# Design review: a helical minibinder against a phosphoribosyl isomerase

## The starting design and how it sat

The target was 1-(5-phosphoribosyl)-5-[(5-phosphoribosylamino)methylideneamino] imidazole-4-carboxamide isomerase, and the starting design was a 63-residue minibinder. All structures and binding outcomes described here were computed, not measured.

Target sequence: MKQNLIVMLTFNDETVKNAKECFLACKDLPVKDWGFKDIGLPRDEMVDLVKTMKAEGKVTNLEIVSLSEEEGLAGAKIAVEAGFDVLMGTVYYDSIRDYLKGTGVKYYPFCGKVYGHPSILDGTIEEVTAHARELEAKGVDGIDLLSYRYTGDAVTLLGEVVKAVNIPVVSAGSIDTYERIMEVVGTGADGMTMGSALFAQKFKKDGSFRENLELVCDYMAKH

Starting binder sequence: MTEEEREELEERERILERDLAEAQALYGRRLRGELTEQEVEALERMMANYRKLLAKTRAELAR

The binder met the target with two helices. Along helix 1, Glu11 and Ile15 rested against target Thr177, while binder Arg12, Arg18 and Asp19 formed salt bridges with target Glu179, Asp176 and Arg180, respectively. Binder Arg18 also lay near the like charges of target Arg180 and Lys202. Farther along, binder Leu26 and Arg29 reached a target loop at Pro118 and His117.

On helix 2, Gln38, Glu39 and Ala42 gathered around target Tyr115. Binder Leu43 touched target Ile120, and binder Arg45 paired with target Asp122. Binder Met46 lay against target Ile120, Arg149 and Thr151, and binder Asn49 hydrogen-bonded to the backbone of target Gly152.

Each step made one change to the binder and was judged against the reference, meaning the best design up to that point.

## Helix 1 and the target's charged patch

Step 1, Arg12Thr, was predicted to diminish binding. In the reference, binder Arg12 formed a salt bridge with target Glu179, whereas the threonine variant could not be placed reliably on the target. A short, neutral side chain cannot supply that charge pair, which is a plausible cause of the loss, though there was no dependable structure to confirm it. Arg12 stayed.

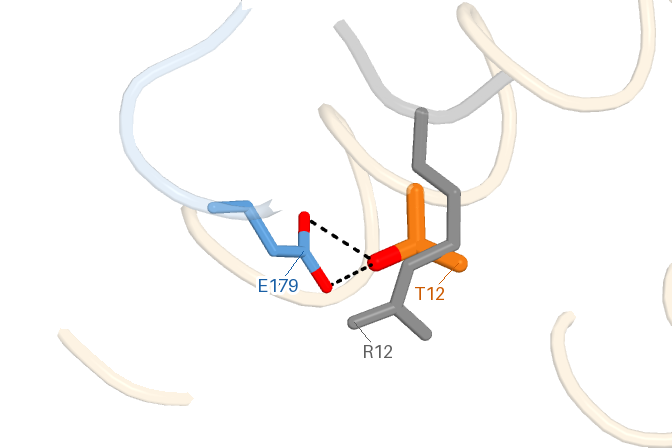
Arg12Thr beside target Glu179, with the old side chain in gray, the new one in orange and the target in blue. Each close-up shows one of several predicted models, with close polar atoms joined by dashes; a bond that most other predictions lack is treated as absent in the text.

In step 2, Glu8Arg was computed to be favorable, and the variant became the reference. This position, early in helix 1, only grazed target Glu179 with either side chain, so the contacts alone did not explain the gain. One reasonable inference is electrostatic: a positive charge replaced a negative one near a target carboxylate, and charges can influence each other without forming a close salt bridge.

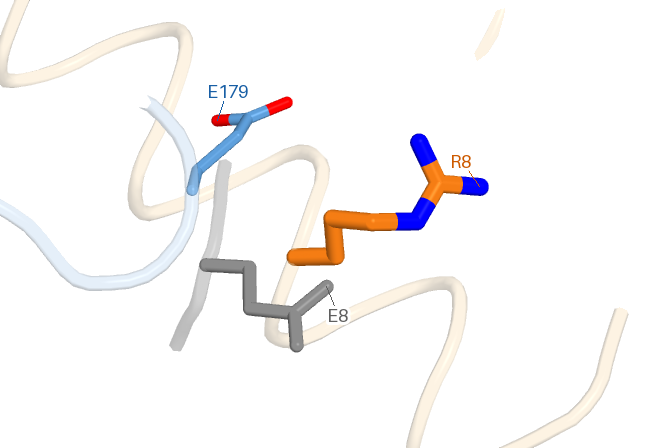
Glu8Arg on the binder, shown with target Glu179.

Step 3 introduced Ile15Phe and gave a poorer predicted binder. Both side chains lay against target Thr177, so the aromatic ring found no additional partner. The smaller, branched isoleucine may fit this spot more comfortably, but the contacts offered no clear reason for the difference. The change was dropped.

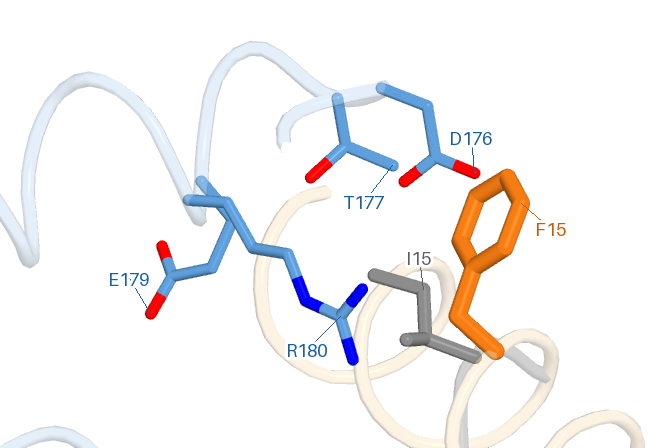
Ile15Phe with target Asp176, Thr177, Glu179 and Arg180.

Asp19Tyr, in step 4, was expected to hurt binding greatly. Binder Asp19 had formed a salt bridge with target Arg180, and with tyrosine there the model settled on no trustworthy arrangement of the complex. Removing the negative charge probably cost an important pairing, and the bulky ring may have added a problem of fit. The reference kept Asp19.

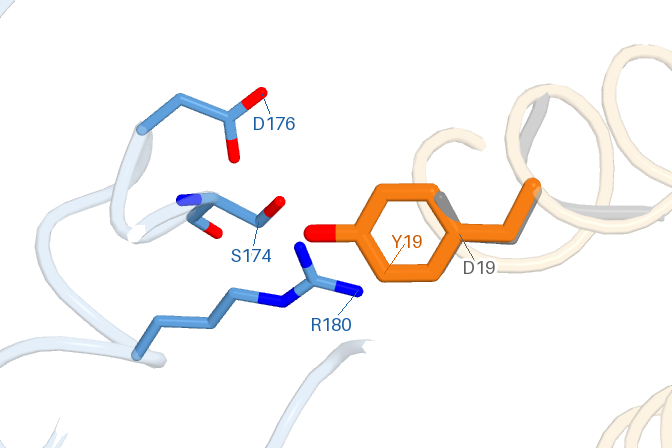
Asp19Tyr laid onto the earlier design's pose, with target Ser174, Asp176 and Arg180.

## The target's Tyr115 to Ile120 segment

Step 5, Leu26Tyr, was predicted to boost binding substantially. Leucine at this helix 1 position had touched only target Pro118. Tyrosine lay against target His117, Pro118 and Ile120, and it hydrogen-bonded to the backbone of His117 and Pro118. Its chemistry appears well matched to this loop, since a flat ring can cover proline and isoleucine surfaces while the hydroxyl engages exposed main-chain groups. The variant, now carrying Glu8Arg/Leu26Tyr, became the reference.

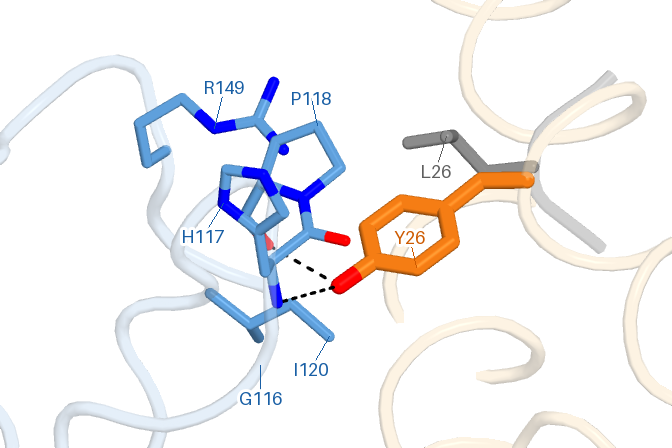
Leu26Tyr with target Gly116, His117, Pro118, Ile120 and Arg149.

In step 6, Glu39Asp on helix 2 was computed to be unfavorable. Binder Glu39 had rested against target Tyr115, whereas aspartate made only glancing contact with target Tyr115 and Ile120. The two acids carry the same charge and differ by one methylene group, which suggests that side-chain length mattered here. Aspartate is also generally less suited to a helix. Glu39 was retained.

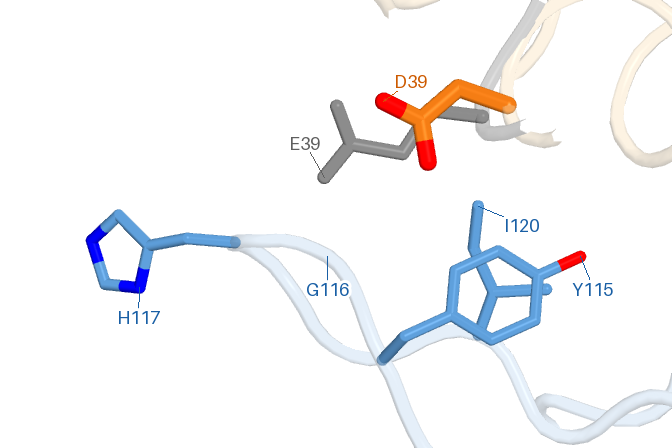
Glu39Asp with target Tyr115, Gly116, His117 and Ile120.

Step 7 made the neighboring change Gln38Met, which left predicted binding about the same. Methionine leaned on target Tyr115 as glutamine had. Exchanging a polar amide for a hydrophobic side chain of similar length brought no evident benefit, even beside an aromatic ring, and the reference did not change.

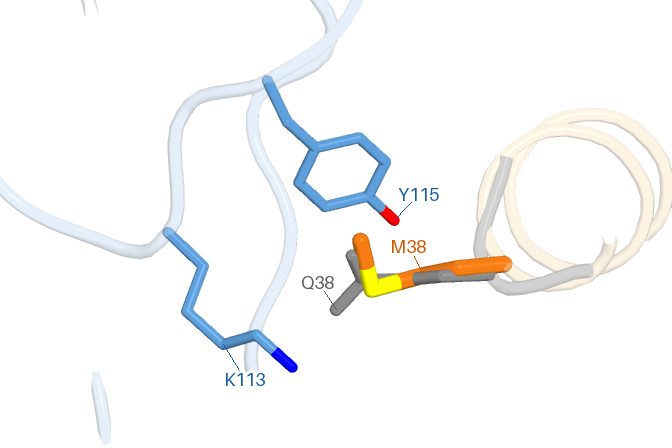
Gln38Met beside target Lys113 and Tyr115.

With Tyr26Gln, step 8 produced a far poorer predicted binder. Glutamine kept a contact with target Pro118 but lost the backbone hydrogen bonds and the packing against target His117 and Ile120. That left it with the same limited contact that leucine had made. Neither an aliphatic side chain nor a flexible polar one reproduced the tyrosine's interactions, so the advantage probably came from a broad ring holding a polar group in place. Tyr26 stayed.

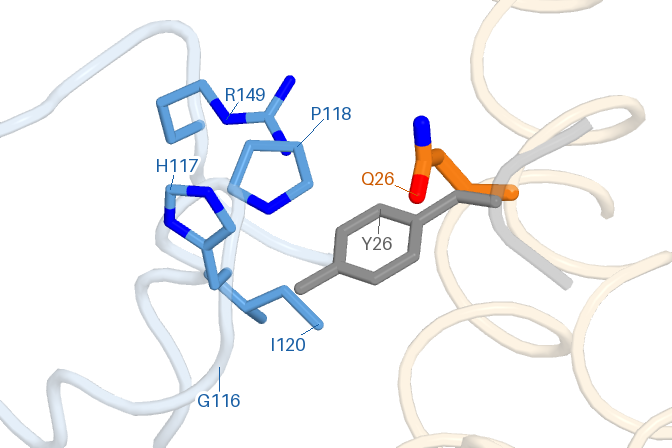
Tyr26Gln with target Gly116, His117, Pro118, Ile120 and Arg149.

Gln38Ala, in step 9, was computed to be roughly neutral. Even alanine maintained the contact with target Tyr115. Elsewhere, binder Glu39 gained a hydrogen bond to the backbone of target Gly116 and binder Met46 gained contact with target Arg149, while binder Ala42 lost a contact with target Ile120 that it had in the reference. These shifts may have offset one another, but together with the methionine result they suggest that little depended on the side chain at position 38. The change was not carried forward.

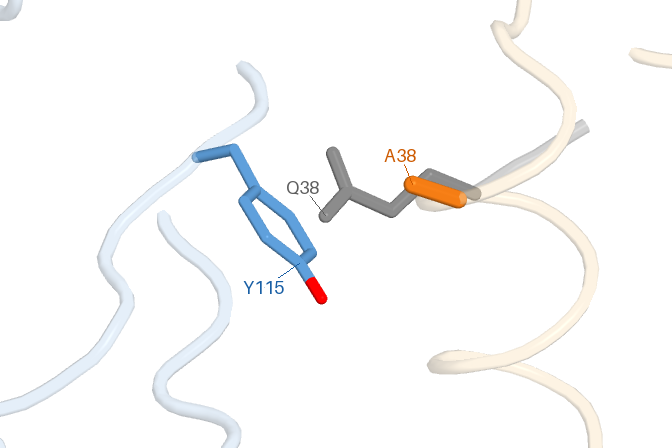
Gln38Ala beside target Tyr115.

## Around target Asp122, Tyr115 and His117

Step 10, Arg45Tyr, was predicted to diminish binding sharply. Binder Arg45 had linked helix 2 to target Asp122 through a salt bridge, and the tyrosine variant had no well-defined position on the target. The likely cost was the loss of charge pairing, perhaps compounded by putting a rigid ring where a flexible chain had been. Arg45 was kept.

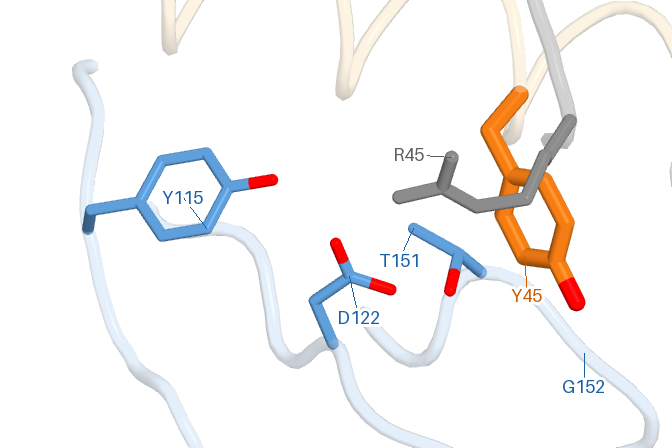
Arg45Tyr with target Tyr115, Asp122, Thr151 and Gly152.

In step 11, Ala42Tyr was computed to be strongly unfavorable. In the reference, the methyl group of binder Ala42 sat against target Tyr115 and Ile120. With tyrosine, the complex could not be modelled with any certainty. An alanine that touches the target implies a close approach of the helix, so a large ring probably had too little room. The reference was unchanged.

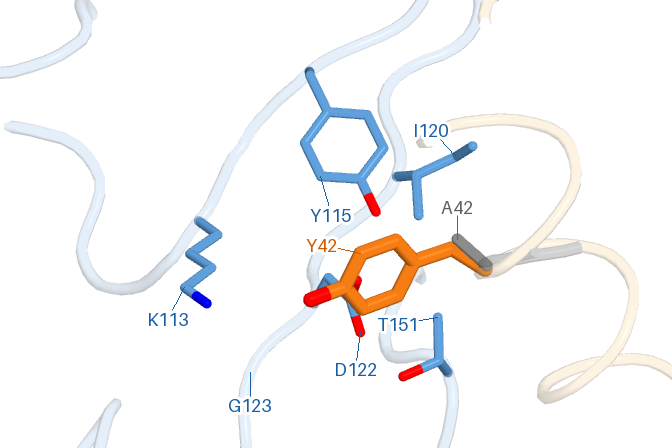
Ala42Tyr laid onto the earlier design's pose, with target residues including Tyr115, Ile120, Asp122 and Thr151.

Step 12 returned to helix 1 with Arg29Ala, which was expected to hurt binding. Binder Arg29 had hydrogen-bonded to the backbone of target His117, while alanine made no lasting contact with the target. Alanine has neither the reach nor a side-chain donor for that bond, and its loss likely loosened the modelled hold on the loop also engaged by binder Tyr26. Arg29 remained.

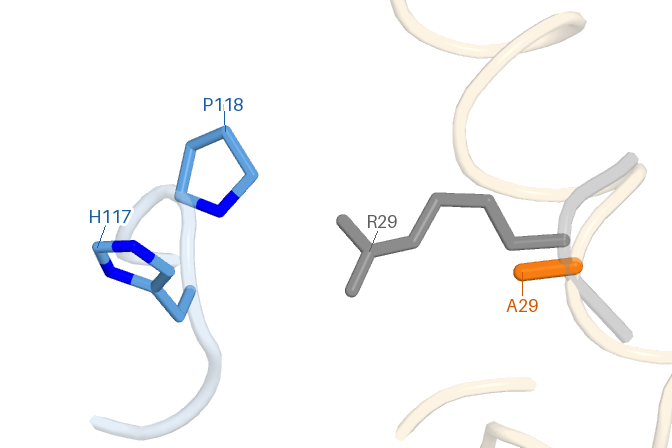
Arg29Ala beside target His117 and Pro118.

Ala42Arg, in step 13, made a much poorer predicted binder and was set aside. The alanine's contacts with target Tyr115 and Ile120 again gave way to an uncertain placement of the binder. Arginine is flexible and could in principle pair with nearby target Asp122, yet it fared badly, as tyrosine had. Similar results from two chemically different large residues point to size as the probable limit at position 42.

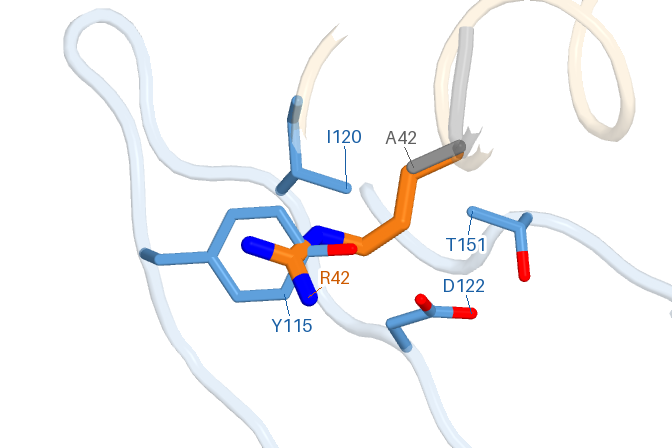
Ala42Arg laid onto the earlier design's pose, with target Tyr115, Ile120, Asp122 and Thr151.

In step 14, Arg29Tyr was predicted to diminish binding. The hydrogen bond to the backbone of target His117 disappeared, and tyrosine, like alanine before it, found no persistent partner on the target. Restoring bulk and offering a hydroxyl was not enough, which suggests that this position depended on arginine's long reach and terminal donors. The reference kept Arg29.

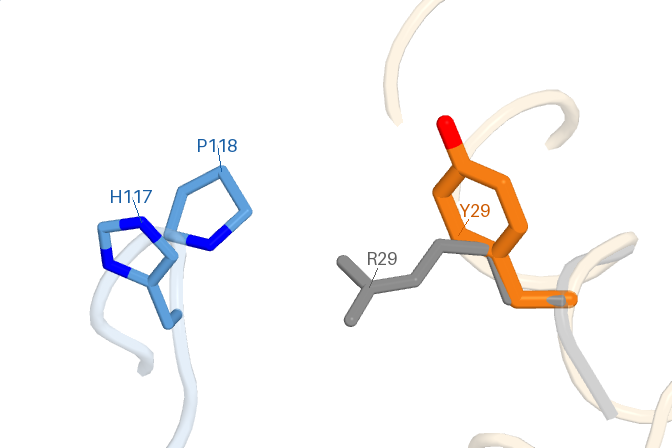
Arg29Tyr beside target His117 and Pro118.

Step 15, Glu39Ser, was computed to be highly unfavorable. Serine still touched target Tyr115, but contacts shifted elsewhere. Binder Gln38 gained a hydrogen bond to the backbone of target Pro118 and a contact with target Ile120, and binder Tyr26 lost those same interactions. Binder Arg29 also lost its bond to the backbone of target His117. Since both shorter replacements at position 39 did worse, glutamate may help seat the helices against this segment. The larger penalty for serine plausibly reflected the disruption on helix 1, and Glu39 stayed.

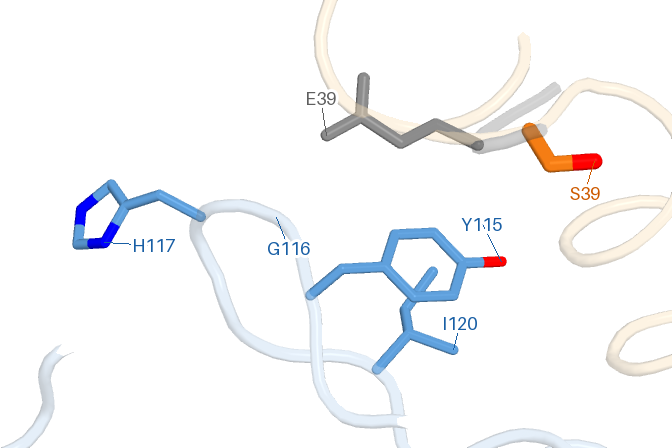
Glu39Ser with target Tyr115, Gly116, His117 and Ile120.

## The charged sites at target Asp122 and Arg180

Arg45Asn, in step 16, was expected to hurt binding and was not adopted. The salt bridge to target Asp122 was lost, and the shorter, neutral asparagine only brushed target Thr151. Both replacements of binder Arg45 removed the positive charge and both did worse, supporting a role for the charge pair. The penalty was smaller than with tyrosine, possibly because asparagine was easier to accommodate.

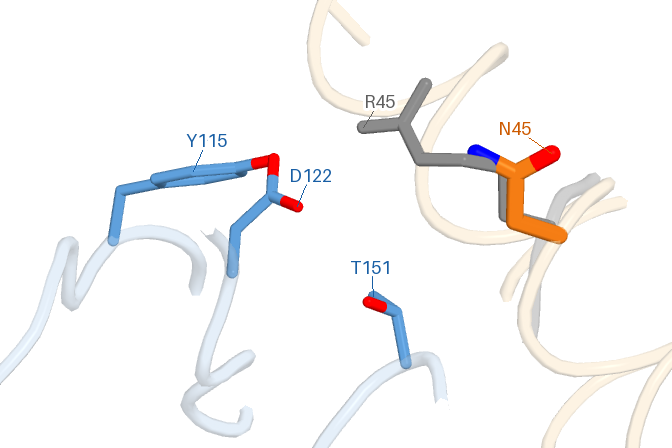
Arg45Asn with target Tyr115, Asp122 and Thr151.

Step 17 introduced Asp19Pro and yielded a far poorer predicted binder. The acid that had paired with target Arg180 was gone, and no dependable bound arrangement emerged. Proline lacks a backbone amide hydrogen and tends to distort a helix, so it may have disturbed helix 1 itself. Tyrosine had also done very poorly here, however, making the missing salt bridge the simplest shared explanation. Asp19 was retained.

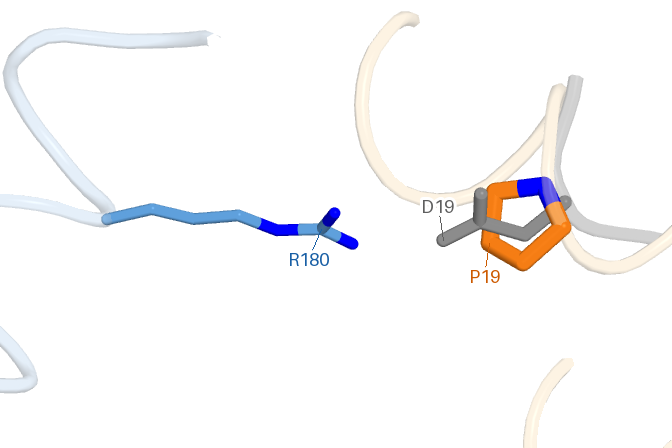
Asp19Pro laid onto the earlier design's pose, with target Arg180.

## The interface as a whole

The best design was Glu8Arg/Leu26Tyr, a far better predicted binder than the start, with a confidently modelled interface. Each change had been favorable in its own step, and Leu26Tyr gave the larger gain. In the final complex, binder Arg8 lay against target Glu179, binder Tyr26 engaged the target's His117 and Pro118 loop, and the original salt bridges remained.

Final binder sequence: MTEEERERLEERERILERDLAEAQAYYGRRLRGELTEQEVEALERMMANYRKLLAKTRAELAR

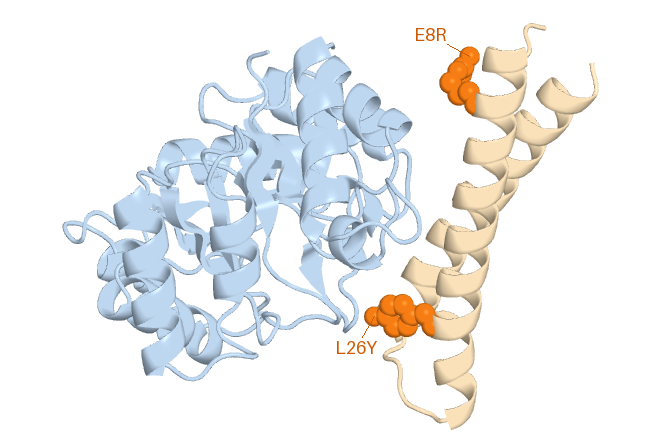
The whole final complex, with the target in pale blue, the binder in pale orange and the changed binder side chains, Arg8 and Tyr26, as orange spheres.

At the target loop, the predictions favored tyrosine at binder position 26, combining ring packing with backbone hydrogen bonds, supported by arginine at 29. Against target Tyr115, they favored the full length of glutamate at binder position 39 and a small alanine at 42. Binder position 38 accepted glutamine, methionine or alanine about equally, while isoleucine was preferred to phenylalanine at 15, facing target Thr177.

The predictions also favored complementary charges: binder Asp19 opposite target Arg180, binder Arg45 opposite target Asp122, and binder arginines at 8 and 12 near target Glu179. Binder positions 11, 18, 43, 46 and 49 made contacts but were never varied, so their preferences remain open. By these predictions, the changes to avoid in the binder were removing the charges at 12, 19 or 45, shortening Glu39, putting a large residue at 42, and giving up the hydrogen bonds that Tyr26 and Arg29 made to the target's backbone.